Student: The surface this nanobody covers is an exposed strand flanked by hydrophobic patches and ringed with lysines and arginines. The target is microtubule-associated proteins 1A/1B light chain 3C-like, from Pyroglyphidae.

Target sequence: MPFNITFLRKNRQENEKTFKQRKSFAMRREEVLGIRAKFPNKIPIIVERSTKERYLPRLDKTKFLVPQELTMGRFMTVIRNRMNLNGRQSLHFMINNQTIVVEMSRTMNEIYKEHKDKDGFLYITYSSQENFG

Starting nanobody: QVQLVESGGGSVQAGGSLRLSCAASGYPDSMSTMAWFRQAPGKGDERVAVITSPGGSTNYADSVKGRFTISQDNAKNTVYLQMNSLKPEDTALYYCASLGISQTRFARINWGQGTQVTVSS

In silico complex, binder last:
Amino acid sequence: MPFNITFLRKNRQENEKTFKQRKSFAMRREEVLGIRAKFPNKIPIIVERSTKERYLPRLDKTKFLVPQELTMGRFMTVIRNRMNLNGRQSLHFMINNQTIVVEMSRTMNEIYKEHKDKDGFLYITYSSQENFG
Amino acid sequence: QVQLVESGGGSVQAGGSLRLSCAASGYPDSMSTMAWFRQAPGKGDERVAVITSPGGSTNYADSVKGRFTISQDNAKNTVYLQMNSLKPEDTALYYCASLGISQTRFARINWGQGTQVTVSS
């Protein structure tokens, strides 16, 4: 009986390192300082798939610059459209890998000021499920 | 530094036409995607039409195919939405948005202030 272990290896070969795992604090901080100097009115965001997520696709880019006035709801709309999601597919955001409830009408600037990381990025993780426990 | 400003909205009777404009100021990203979205009362944002630069490839929501046409004038840095055979269901706040994809650094999002379209029966 042939056993196809190659398929199992492909399913596990993308042990994704997060942005923080790939870049030192100093590197991330320097990047934020540079991008904020060039675009002082834009919000720098890291958007990553939850490590527990199995259904939603990966985005081709993890680094975003958005207008200060953009609402969370509209940011989600852009991300949904980039992933080509239909209305039946759920999309949920977690800030700093924590279940933080954010009103969809809050602006990215308001969220940034309250929740930005020490490195100066705002970190958002997406998943198809709102709460895992 | 890209700024998007919509214009051309207004009130029309069903069957009428309007042409929306989205003027972009600043330096657009290479491989930019420009889109019209609309938000009807009590609904979320719906992508209405998309045009991709360069190449001019277009895509439309099923609800507007055959009635709406997206186009661009690169000399004026302006994207248009020609809306024909308007229906009351087309009543919404219409937004222009862009997603510029830099190969080296950041995906940049811009979103306009919107222009109101009201279609009366």

How do they meet?

Tutor: All structures and outcomes here are computed, with nothing measured experimentally. Numbering runs sequentially along each chain, not by an antibody scheme. The binder's CDR3 loop pairs backbone to backbone with target K63 and L65, while its framework covers the target helix bearing R74 and V78.

Student: The first step is A107L. That alanine touches target F64 and makes backbone hydrogen bonds with K63 and L65. What happens?

Tutor: The change is expected to help and becomes the baseline, the best design so far. Leucine keeps those contacts and reaches target K61 and R82, probably filling space that alanine leaves empty.

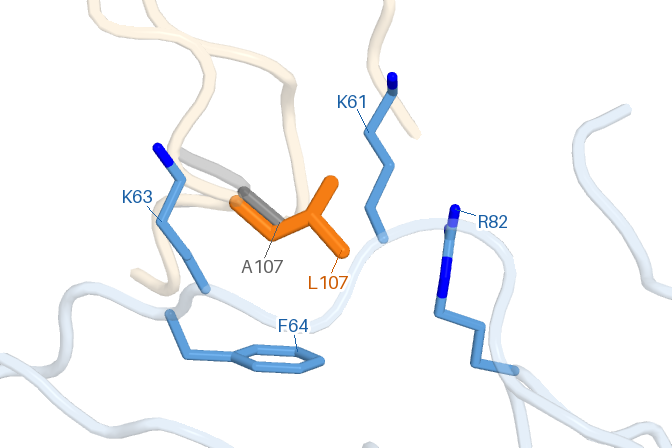
A107L, with the old side chain gray, the new one orange, and target K61, K63, F64 and R82 blue. The close-ups each come from a single predicted structure, whose polar contacts are dashed; the discussion ignores those that don't recur across predictions.

Student: What about R108W, where arginine lies against target F39 and K42?

Tutor: Binding is far less likely, by the model. Tryptophan adds target L65, but binder I109 loses its backbone bond to target K42 and its contact with P67. The bulky ring may disturb its neighbor's seating.

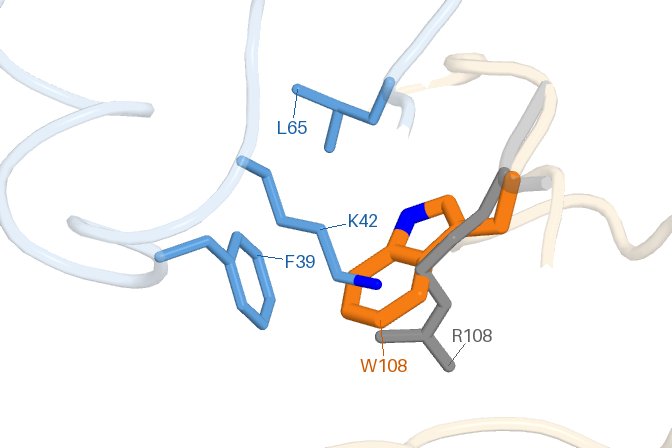
R108W beside target F39, K42 and L65.

Student: R105E reverses the charge of a residue that only grazes target K63. Does that matter?

Tutor: Predicted binding is about the same, so the baseline stays. Glutamate merely brushes target K61 and K63, apparently too loosely for its charge to count.

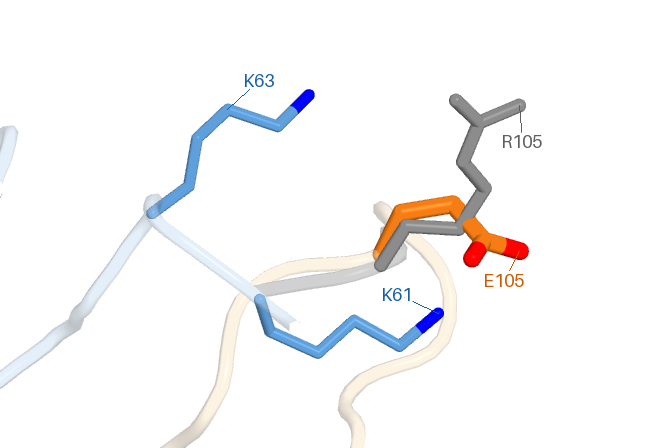
R105E near target K61 and K63.

Student: Next come S57V, I109Y and N110D together. S57 touches target M1, and N110 hydrogen-bonds to target K42. I109 nestles among target F64, V66, P67, L70, F75 and V78, its backbone bonded to K42 and L65.

Tutor: This is expected to hurt badly. No reliable pose emerges. Tyrosine may be too large for that hydrophobic pocket, though the three changes cannot be separated.

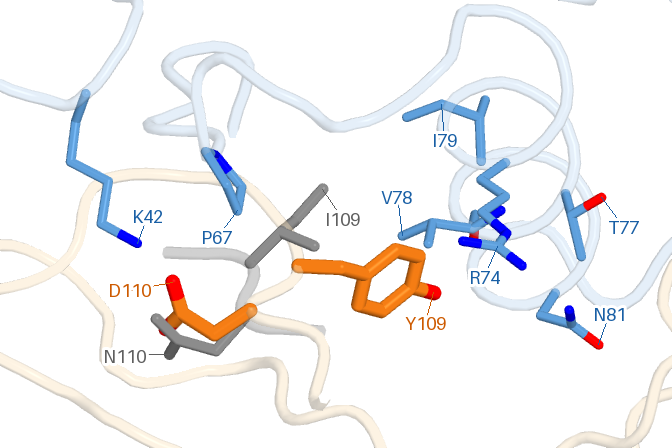
I109Y and N110D laid onto the earlier pose, with target K42, P67, R74 and V78.

Student: And I109T alone, in that same pocket?

Tutor: The design is much less likely to bind, by the model, and its placement is uncertain. Threonine is smaller and polar, so it probably underfills the pocket while burying a hydroxyl.

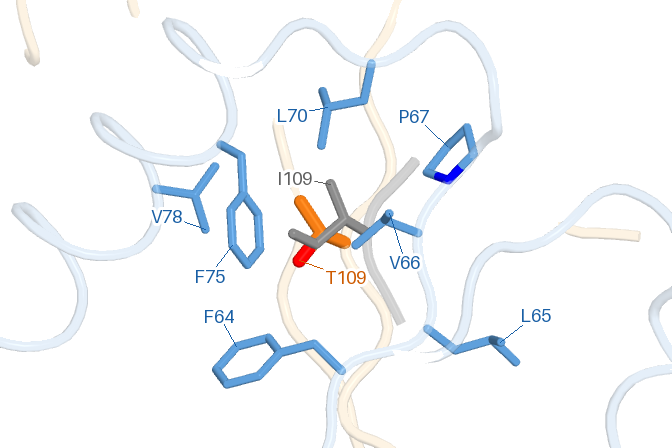
I109T among target F64, V66, L70, F75 and V78.

Student: L107D replaces the leucine touching target K61, F64 and R82. How does an acid fare?

Tutor: It is expected to hurt greatly. Aspartate keeps the backbone bonds and forms a salt bridge with target R82, but binder T104 loses target I35, among other shifts. The bridge seemingly cannot repay the cost of putting a charge against the target's F64 ring.

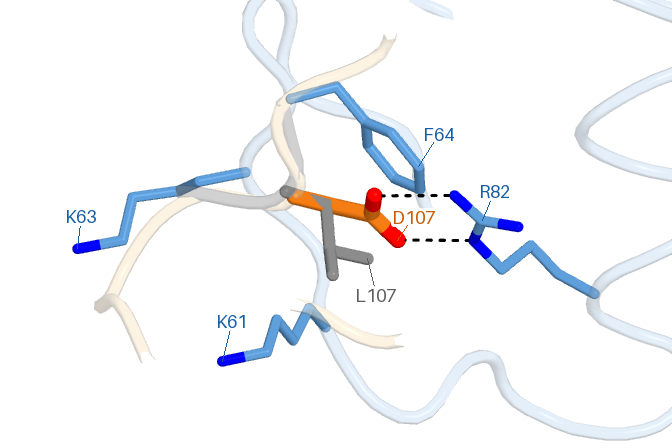
L107D with target K61, K63, F64 and R82.

Student: What of I109K, where isoleucine contacts target V66, L70 and V78?

Tutor: By the model, binding becomes far less likely. There is no dependable pose to inspect, but burying lysine's charge among hydrophobic groups is presumably costly.

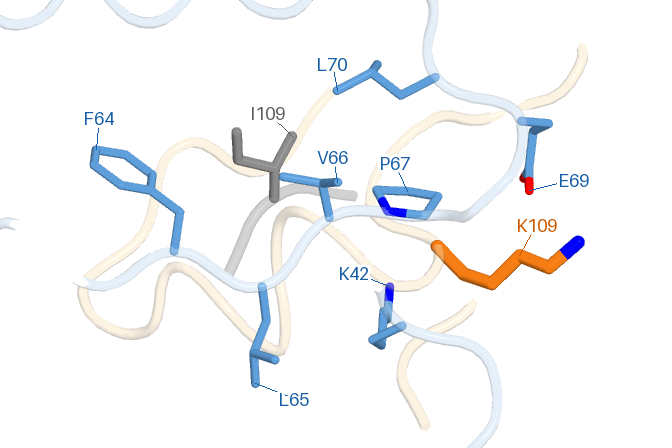
I109K laid onto the earlier pose, near target F64, V66, P67 and L70.

Student: Now S53T, R108E and I109L. S53, in CDR2, has no consistent contact, R108 rests on target F39 and K42, and I109 occupies the pocket.

Tutor: Together they are expected to help, and all three enter the baseline. T53 still has no steady partner, while E108 forms a salt bridge with target K42. L109 keeps the backbone bonds and touches target V66, P67, L70 and V78. Replacing charge repulsion with attraction is a plausible reason, but this step isolates no single change.

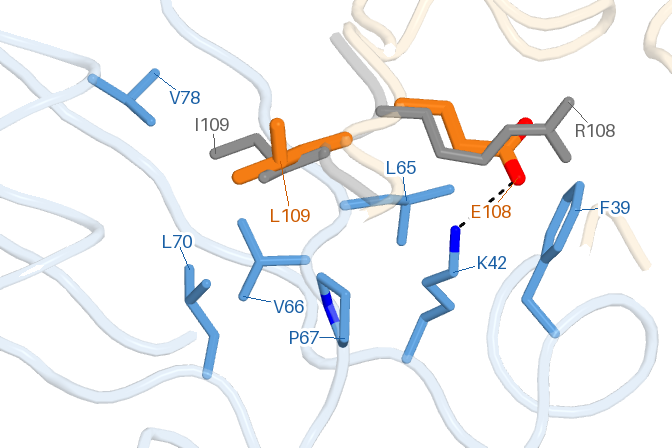
I109L and R108E with target F39, K42, V66, L70 and V78.

Student: How about T104R, where threonine leans on target I35?

Tutor: That is expected to hurt severely. The binder finds no convincing placement, perhaps because a long, charged side chain fits poorly against this hydrophobic spot.

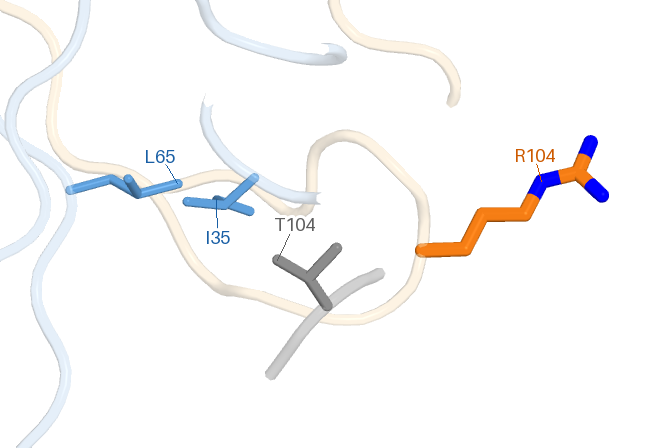
T104R laid onto the earlier pose, beside target I35 and L65.

Student: And L109D, replacing the leucine against target V66, P67, L70 and V78?

Tutor: The model makes this variant far less likely to bind and leaves its pose unresolved. As with threonine and lysine, the pocket probably offers a polar group nothing in exchange for lost water.

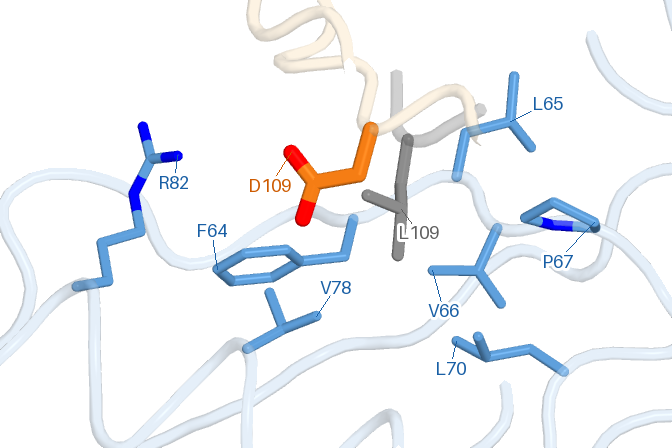
L109D among target V66, P67, L70 and V78.

Student: This step combines S102T, F106Y and L109Y. S102 has no stable contact, and L109 sits in its pocket. F106 touches target E31, I35, P44, K63, F64, L65 and F121.

Tutor: The combination is expected to hurt a great deal. T102 reaches target F39, and Y106 hydrogen-bonds to target E31 but loses P44. Y109 loses target V66, P67, L70 and the bond to K42. Poor pocket filling may outweigh the gains, though the blame could be shared.

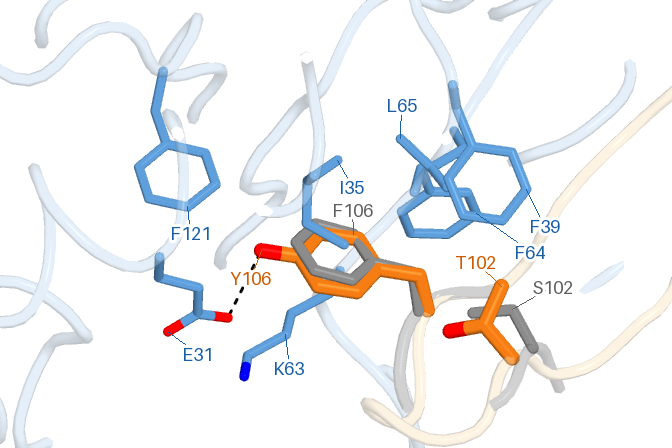
F106Y and S102T with target E31, I35, F39 and F121.

Student: I101V shortens a side chain that just skims target K61. What follows?

Tutor: Binding is much less likely, by the model. Valine does rest against target K61, so the contacts do not explain the drop.

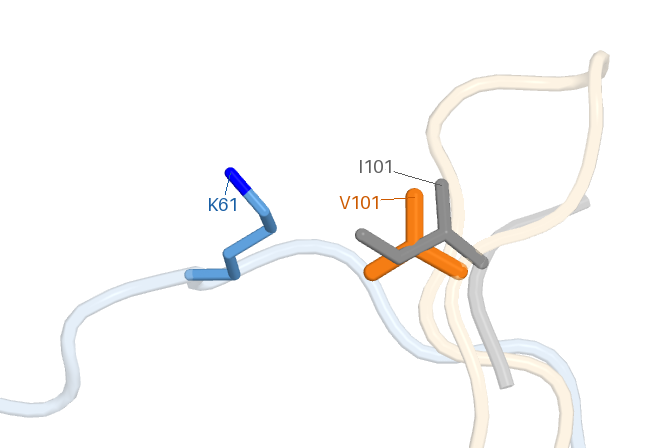
I101V beside target K61.

Student: What about S102L, at the serine with no regular partner?

Tutor: It is expected to help and joins the baseline. Leucine lies against target F39, and binder T104 gains a backbone bond to target K63, although binder F106 loses target E31. Covering the aromatic ring with a hydrophobic side chain likely supplies the benefit.

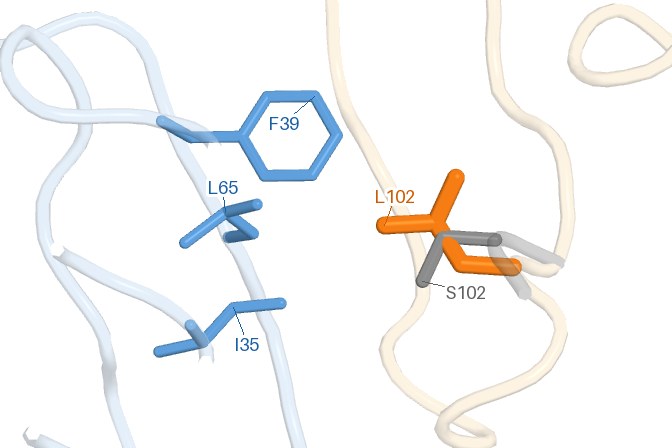
S102L near target I35, F39 and L65.

Student: Next are L99H, L102R and E108D. The leucines touch target R82 and F39 respectively, and the glutamate pairs with target K42.

Tutor: This design is far less likely to bind, by the model. H99 hydrogen-bonds to target R82, and the other two keep their partners. However, the framework loses hydrogen bonds from R47 to target N81 and from Y95 to target R74, and binder T104 leaves target I35. Those losses may matter, but no one change can be blamed.

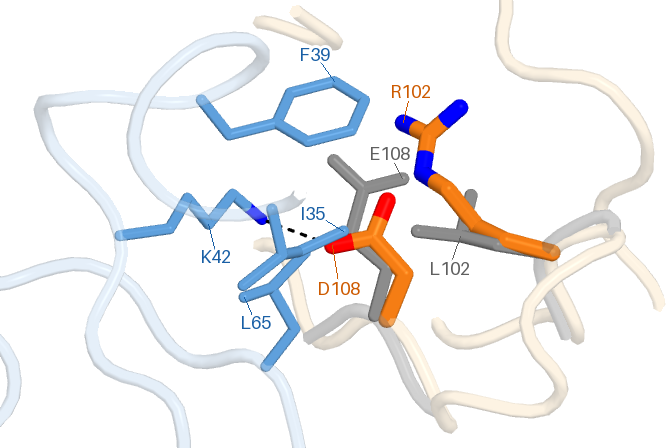
E108D and L102R with target I35, F39, K42 and L65.

Student: And E108I alone, at that salt bridge with target K42?

Tutor: It is expected to hurt sharply. Isoleucine touches target F39, K42 and L65, but the bridge is gone, the pose shifts, and binder L109 loses target L70. This suggests that glutamate's charge pairing is worth more here than added hydrophobic contact.

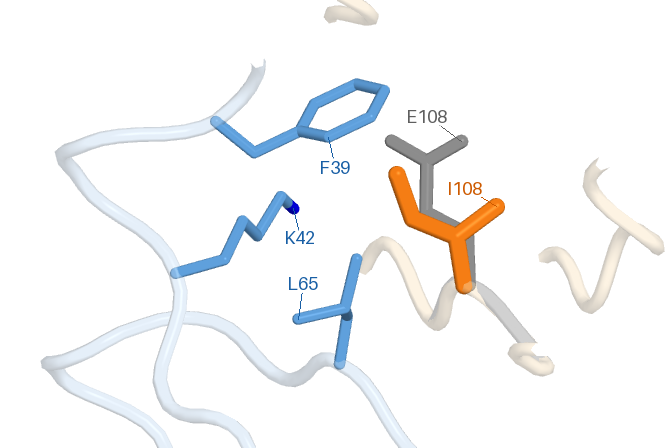
E108I beside target F39, K42 and L65.

Student: What about T104R, E108V and N110R? T104 contacts target I35 and K63, while the other two engage target K42.

Tutor: The model rates binding as much less likely and gives no trustworthy pose. T104R is already damaging alone, and removing an acid while adding a positive charge near target K42 may compound that.

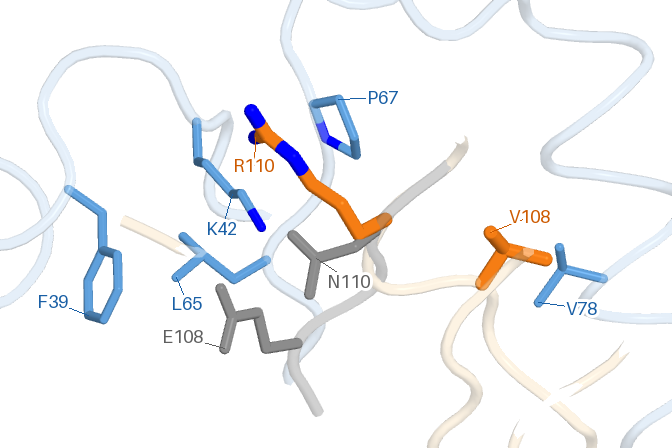
E108V and N110R laid onto the earlier pose, with target F39, K42, L65 and P67.

Student: Then L99R, F106I and L109I? L99 touches target R82, F106 lies among target I35, L65 and F121, and L109 fills its pocket.

Tutor: These are expected to hurt heavily, and no clear pose results. Isoleucine is accommodated at 109 in earlier baselines, so suspicion falls on losing the ring at 106 or placing arginine beside target R82.

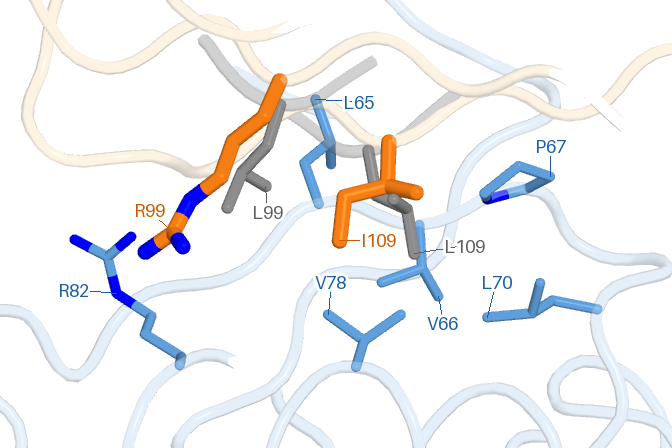
L109I and L99R laid onto the earlier pose, with target V66, L70, V78 and R82.

Student: L107F enlarges the residue against target K61, F64 and R82. How does it do?

Tutor: It is less likely to bind, by the model, so leucine stays. Phenylalanine keeps the same partners and backbone bonds, leaving no obvious cause. The rigid ring may simply fit less well.

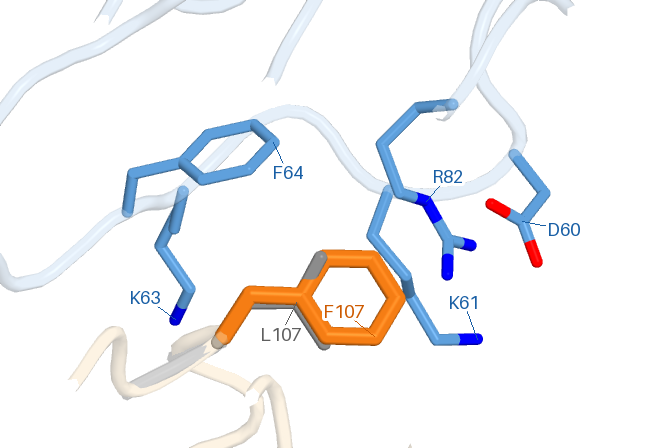
L107F with target K61, K63, F64 and R82.

Student: Which design is best overall?

Tutor: The one carrying S53T, S102L, A107L, R108E and I109L. By the model it is far more likely to bind than the start, and its interface is predicted with confidence.

Its sequence: QVQLVESGGGSVQAGGSLRLSCAASGYPDSMSTMAWFRQAPGKGDERVAVITTPGGSTNYADSVKGRFTISQDNAKNTVYLQMNSLKPEDTALYYCASLGILQTRFLELNWGQGTQVTVSS

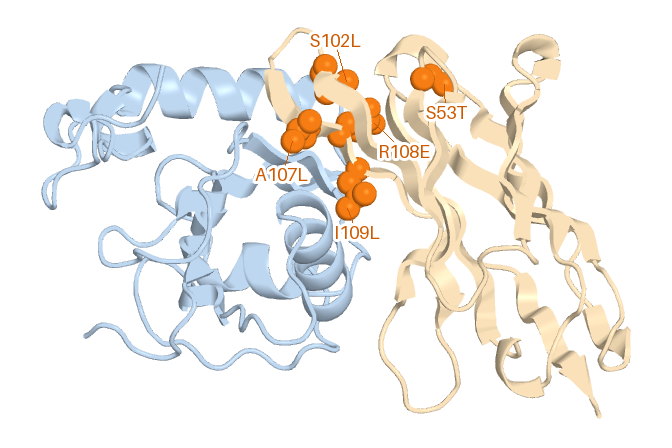
The whole final complex, with the target pale blue, the binder pale orange, and side chains that differ from the start as orange spheres.

Student: So what does this target want from a binder?

Tutor: The predictions favor a CDR3 whose backbone at 107 and 109 pairs with target K63 and L65, with hydrophobic anchors alongside. Binder F106 sits by target I35 and F121, and leucine or isoleucine at 109 fills the pocket lined by target V66, L70 and V78.

They also favor leucine at 107 over target F64, leucine at 102 on target F39, and glutamate at 108 facing target K42. Framework D45, Y95 and W111 surround target R74, though no step tests their importance.

The predictions argue against polar or charged residues at 109, and probably tyrosine too. They likewise disfavor aspartate or phenylalanine at 107, large hydrophobic groups at 108, arginine at 104 and valine at 101. A new salt bridge or hydrogen bond is not enough to improve predicted binding when the hydrophobic fit suffers.